# Fitting a minibinder to nitrogen regulatory protein P-II

A lysine stands on a β-strand two places from a phenylalanine, setting a positive charge beside an aromatic ring. The strand belongs to our target, nitrogen regulatory protein P-II from Eubacteriales.

Target sequence: MKGLVIYIRREKLDAVCAVLRRHNAAGFSVSNVEGCGRRKRQIDIEDVAAIPALEPEHLAAKLRVYTVVPDAVVDTLVDEICTAAATDRFGDGKIFIVPVEDAIRIRTRERGETAL

Starting minibinder, 68 residues: SEELRKNIERLLKFFKRNGVRVYPIYKRSPVAEYESEEPTEPPVSQEILIKAMELLFFLLDELEEEEQ

Backbone model:
Amino acid sequence: MKGLVIYIRREKLDAVCAVLRRHNAAGFSVSNVEGCGRRKRQIDIEDVAAIPALEPEHLAAKLRVYTVVPDAVVDTLVDEICTAAATDRFGDGKIFIVPVEDAIRIRTRERGETAL
Amino acid sequence: SEELRKNIERLLKFFKRNGVRVYPIYKRSPVAEYESEEPTEPPVSQEILIKAMELLFFLLDELEEEEQ
């Protein structure tokens, strides 16, 4: 199973949510992407610790949508989300596809894709 | 800038080592879709992954604006 971390323009949220509802029935979260202020952000990993922090204005321009989906639907979802969110201009956003080791439904203790 | 590109490369290598694929919504983005490798390092926290994603996202936007 994979996590989809979706950074999109604010005005594209409704279109992306429609795609997700067709495939994922509402198992997703939406967050504002906010900066850490005007100071450099430290990332606690060796390879990237020296990279300067981003300015808050860029962070406030996007929304982050997160969902966990079965492997089988990843490519279809990515294609449909890109179609729904694209304006064919730079700054349209990015999708990160992250491996998810397991998912557990707390109520039933179901594991894996059945817990989604 | 050359420093910007080097930092982007560091982040892309970090994501590759952690099995994260990066897919641009903008088709003409300088970052092409690529397959992740199997993770070769201990798992990092999800908080670190999210921070790195935000950093890469904004560095790529900056690069795309410079190349306009």

Every structure here, and every effect on binding, comes from computing a complex and scoring its interface, so nothing is measured. Each mutant is built on the best design so far, the incumbent, and compared with it. Mutations are always in the binder.

## Mutant 1

Arg10 in the first helix goes to Asp, Arg21 in the first strand to His, and Leu60 in the second helix to Gln. The starting design has no reliable placement on the target, so their original contacts are unknown. The score is essentially unchanged, and the start remains the incumbent. His21 makes a backbone hydrogen bond with target Ile97, Gln60 hydrogen-bonds to target Lys94, and Asp10 finds no lasting partner.

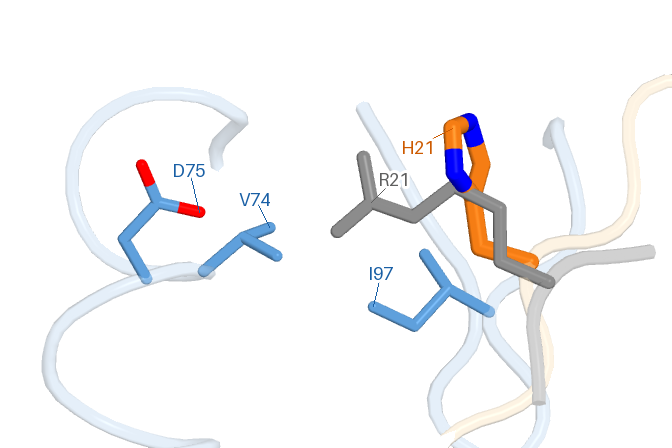
Arg21 to His, with the old side chain gray, the new one orange, and target Val74, Asp75 and Ile97 blue. Dashes in these pictures mark polar contacts in a single prediction; only those that persist from model to model count as bonds in the text.

## Mutant 2

Phe14 in the first helix goes to Leu and Arg21 to Ala, again with no known contacts to lose. This mutant is inferior by the score and is dropped. Its placement is also uncertain, so the structure offers no explanation.

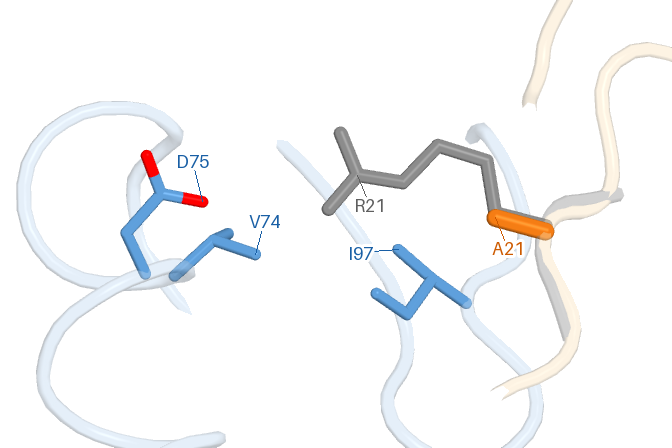
Arg21 to Ala, with target Val74, Asp75 and Ile97.

## Mutant 3

Leu59 in the second helix, with no defined partner, goes to Ile. The score hardly moves, and the incumbent stays. Shifting the branch point of this side chain leaves the binder's position unresolved.

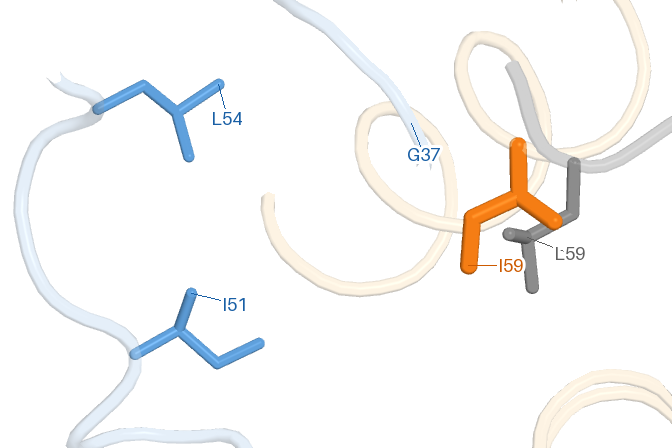
Leu59 to Ile, with target Gly37, Ile51 and Leu54.

## Mutant 4

Glu65, late in the second helix and likewise without assigned contacts, goes to Asp. Mutant and incumbent come out about level, so the mutation is not kept. The same charge on a shorter side chain still yields no dependable complex.

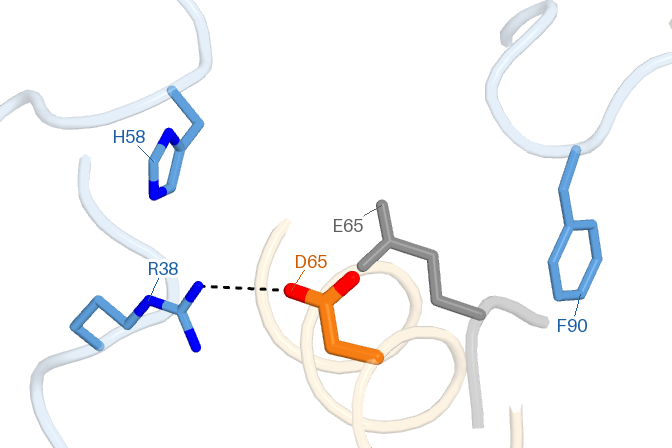
Glu65 to Asp, with target Arg38, His58 and Phe90.

## Mutant 5

Asn7 in the first helix goes to Glu, Tyr26 in the loop after the first strand to Arg, and Phe57 in the second helix to Asp. None has an established contact beforehand. The mutant is superior by the score and becomes the incumbent.

Asp57 forms salt bridges with target Lys62 and Lys94. Arg26 lies along target Asp88, Arg89 and Asp92 and hydrogen-bonds to the Asp88 backbone, while Glu7 only grazes target Ile43. An acid between lysines and a base against an acidic loop suggest better charge matching, although no single mutation can take the credit.

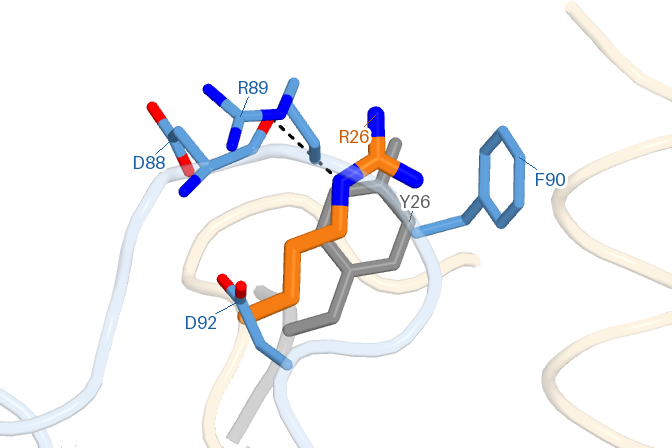
Tyr26 to Arg, with target Asp88, Arg89, Phe90 and Asp92.

## Mutant 6

Val20, in the loop leading into the first strand, goes to Ala. The valine rests against target Phe96 and Val98. By the score the mutant is inferior, and it is discarded. The binder no longer settles convincingly, probably because alanine is too small to cover this hydrophobic patch.

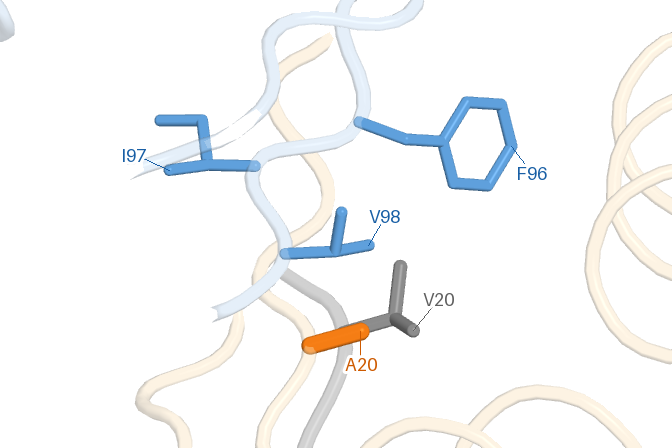
Val20 to Ala, with target Phe96, Ile97 and Val98.

## Mutant 7

Along the second helix, Glu54 goes to Ser, Asp57 to Trp and Glu65 to Met. Glu54 contacts target Tyr7 and Val33 and pairs with target Arg64, Asp57 bridges target Lys62 and Lys94, and Glu65 leans on target Phe90.

The result is inferior by the score, so the incumbent stands. No trustworthy complex emerges. Stripping acids from a helix that faces basic residues is a plausible cause, and the bulk of tryptophan may add to it.

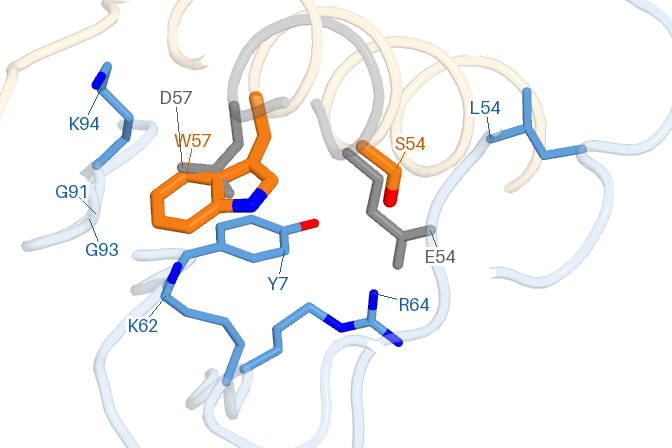
Asp57 to Trp and Glu54 to Ser, with target residues including Tyr7, Lys62, Arg64 and Lys94.

## Mutant 8

Val22, which sits in the first strand against target Phe96, goes to Ile. The score registers no real difference, and valine stays. Isoleucine meets the same ring, so the extra carbon seems to fit without adding anything.

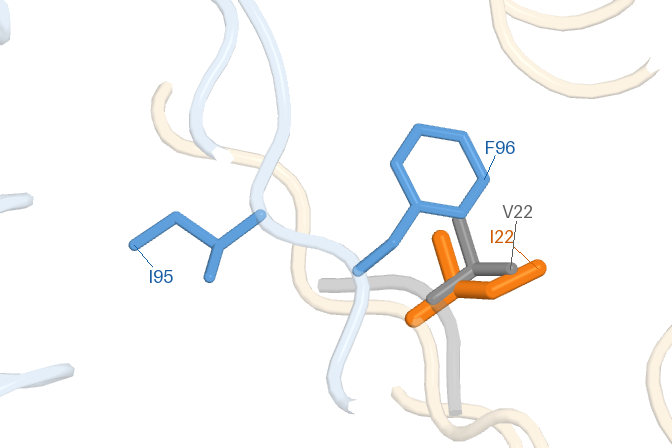
Val22 to Ile, with target Ile95 and Phe96.

## Mutant 9

Pro24 in the first strand goes to Phe, Arg28 in the second strand to Lys, and Asp61 in the second helix to Tyr. Pro24 brushes target Cys82, Gly93 and Lys94, and Arg28 just reaches target Asp88. Asp61 pairs with target Lys62 and Lys94 and hydrogen-bonds to the backbone of target Gly91.

The outcome is roughly a tie, and nothing is carried forward. Phe24 lies against target Lys94, Tyr61 turns to target His58, and Lys28 has no stable contact. Binder Lys27 gains contacts with target Ala86 and Asp88 as Arg26 gives up some of its own on that loop. Gains may offset losses, or the Asp61 salt bridges may be dispensable.

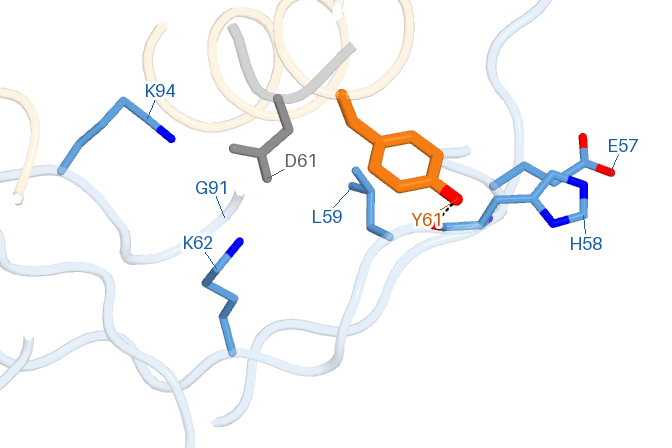
Asp61 to Tyr, with target residues including His58, Lys62, Gly91 and Lys94.

## Mutant 10

Met53 in the second helix, nestled against target Val5, Tyr7 and Phe96, goes to Leu. This proves inferior by the score and is not kept. Leucine has the same neighbours, but binder Phe15 loses target Phe96 and binder Asp57 loses its close packing with target Lys62, despite new contacts elsewhere. The branched side chain may seat the helix a little differently.

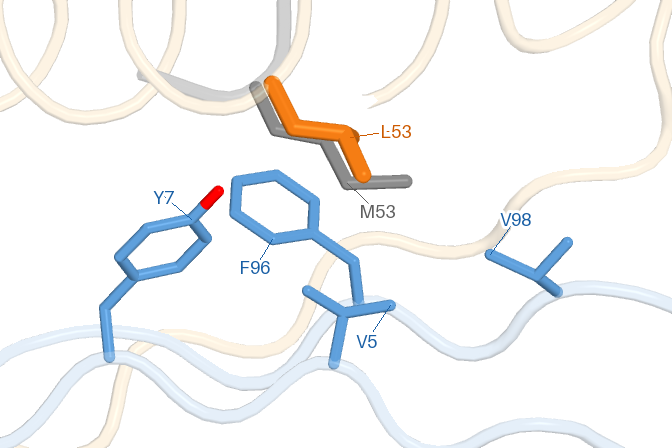
Met53 to Leu, with target Val5, Tyr7, Phe96 and Val98.

## Mutant 11

Gly19, in the loop after the first helix, goes to Phe, as does Leu60. The glycine skims target Ile97 and Pro99, and the leucine lies along target Lys94. The mutant is far inferior by the score and is rejected. It has no well-defined placement. Glycine allows backbone angles that phenylalanine resists, so a strained loop is a reasonable suspect, but this pair alone cannot settle the blame.

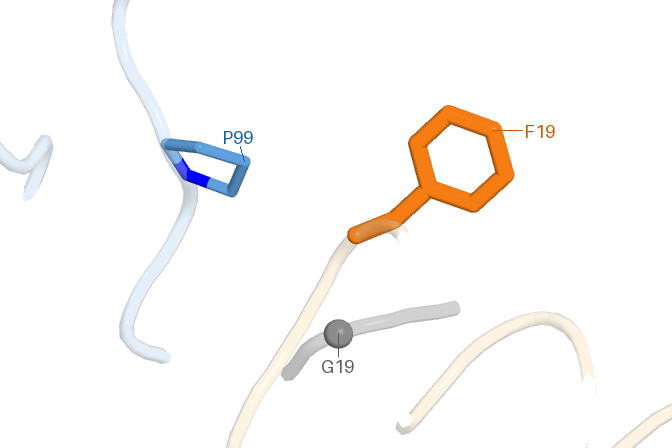
Gly19 to Phe, with target Pro99.

## Mutant 12

Asn18, which ends the first helix in light contact with target Pro99, goes to Arg. Met53, against target Val5, Tyr7 and Phe96, goes to Glu. By the score this pair is superior, giving a new incumbent.

Arg18 remains at the fringe. Glu53 keeps the methionine's neighbours, hydrogen-bonds to target Tyr7 and takes over the salt bridge to target Arg64 from binder Glu54. Unlike leucine, glutamate has a slim stem resembling methionine's, and its charged tip finds partners. That makes it the likelier contributor, though it is not tested alone.

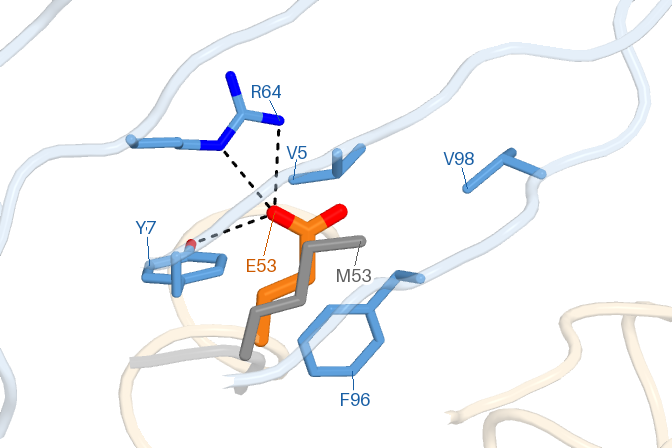
Met53 to Glu, with target Val5, Tyr7, Arg64, Phe96 and Val98.

## Mutant 13

Pro24, in glancing contact with target Cys82, Gly93 and Lys94, goes to Asp. The mutant is far superior by the score and takes over as incumbent.

Asp24 rests against target Lys94 without a modelled salt bridge, so the contacts alone do not explain so large a gain. Replacing proline frees a backbone NH and may regularize the strand, while a negative charge should suit the nearby lysine. Phenylalanine here brings no gain in mutant 9, which hints that charge matters, although other mutations cloud that comparison.

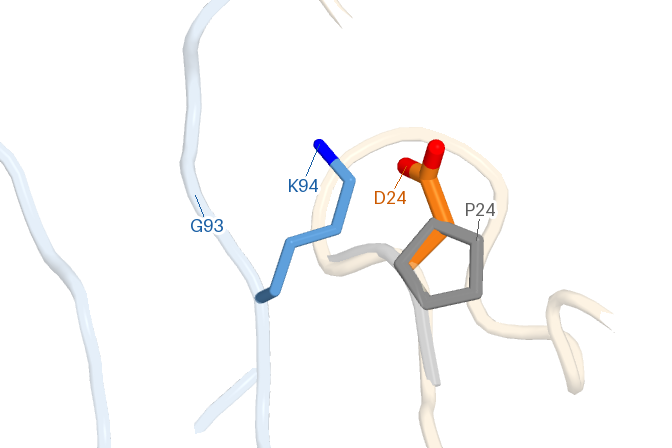
Pro24 to Asp, with target Gly93 and Lys94.

## Mutant 14

Gln46, early in the second helix and just within reach of target Arg64, goes to Arg. Leu60, against target Lys94, goes to Phe. The score is about even, and the incumbent is retained.

Arg46 gains target Tyr66 but brings a like charge near target Arg64, whose salt bridge passes from binder Glu53 back to Glu54. Phe60 stays on target Lys94, while binder Asp61 loses its bridge to that lysine. These effects may cancel. The tolerance of Phe60 here points toward Gly19 to Phe as the trouble in mutant 11.

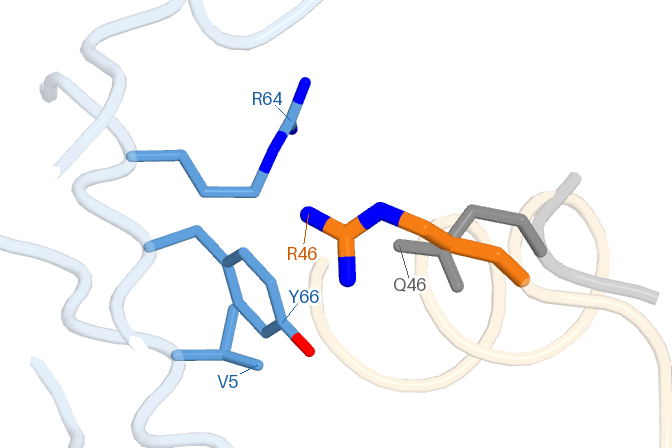
Gln46 to Arg, with target Val5, Arg64 and Tyr66.

## Mutant 15

Phe15 in the first helix goes to Val, and Phe58 in the second to Lys. Phe15 meets target Phe96, and Phe58 covers target Leu54 and His58. Far inferior by the score, the mutant is set aside. It cannot be placed with confidence. Valine probably falls short of Phe96, and lysine puts a charge on a largely nonpolar contact; either could be responsible.

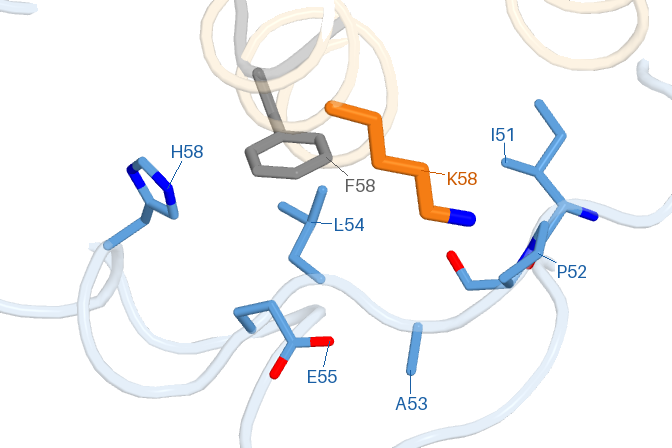
Phe58 to Lys, laid onto the earlier design's pose, with target residues including Ile51, Leu54, Glu55 and His58.

## Mutant 16

Val22 goes to Gln, Arg26 to Phe, and Glu62 in the second helix to Ile. Val22 contacts target Phe96, Arg26 lies along target Asp88, Arg89 and Asp92, and Glu62 grazes target His58.

This combination is far inferior by the score, and the incumbent holds. The binder's position becomes uncertain again. A polar amide against Phe96 and the loss of a positive charge beside the acidic loop are both credible causes.

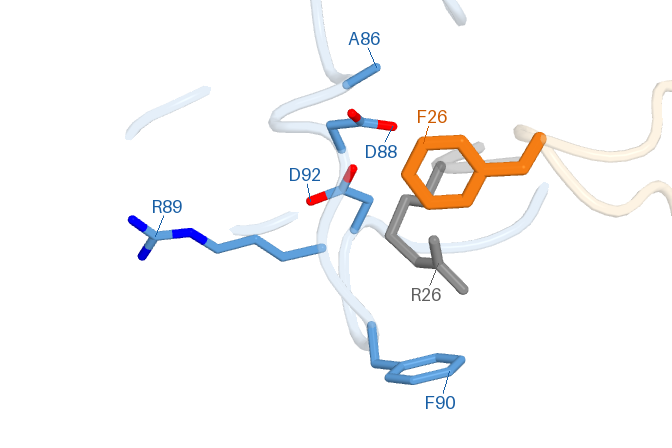
Arg26 to Phe, with target Ala86, Asp88, Arg89, Phe90 and Asp92.

## What this target wants

The best design is mutant 13, far superior to the start by the score and with a confidently predicted interface. It carries Asn7 to Glu, Asn18 to Arg, Pro24 to Asp, Tyr26 to Arg, Met53 to Glu and Phe57 to Asp.

Final sequence: SEELRKEIERLLKFFKRRGVRVYDIRKRSPVAEYESEEPTEPPVSQEILIKAEELLDFLLDELEEEEQ

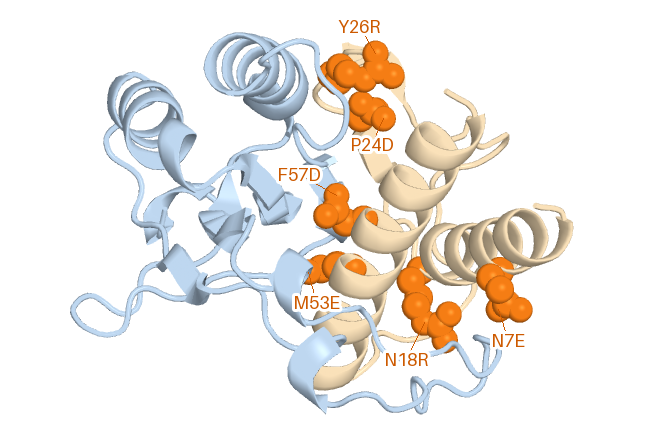
The final complex, with the target pale blue, the binder pale orange and the side chains that differ from the start as orange spheres.

The predictions favor a binder that extends the target's sheet, with binder Arg21, Tyr23 and Ile25 pairing through their backbones with target Ile97, Ile95 and Gly93. Within that stretch, aspartate in place of proline at 24 is the one gain traced to a single mutation.

They also favor matched charges. Binder Asp57 and the apparently more replaceable Asp61 face target Lys62 and Lys94, Glu53 reaches target Tyr7 and Arg64, and Arg26 lies on the target's acidic loop around Asp88 and Asp92. Hydrophobic side chains complete the interface, with binder Phe15, Val20, Val22 and Leu56 around target Phe96, Phe14 on target Ile45 and Val48, and Leu55 and Phe58 on target Leu54.

The changes to avoid, as computed, are shrinking Val20 and putting leucine at 53. On the less direct evidence of combined mutations, the predictions also disfavor bulk at Gly19, polar residues at 22 or 58, a smaller side chain at 15, and removing the charges at 26, 54 and 57.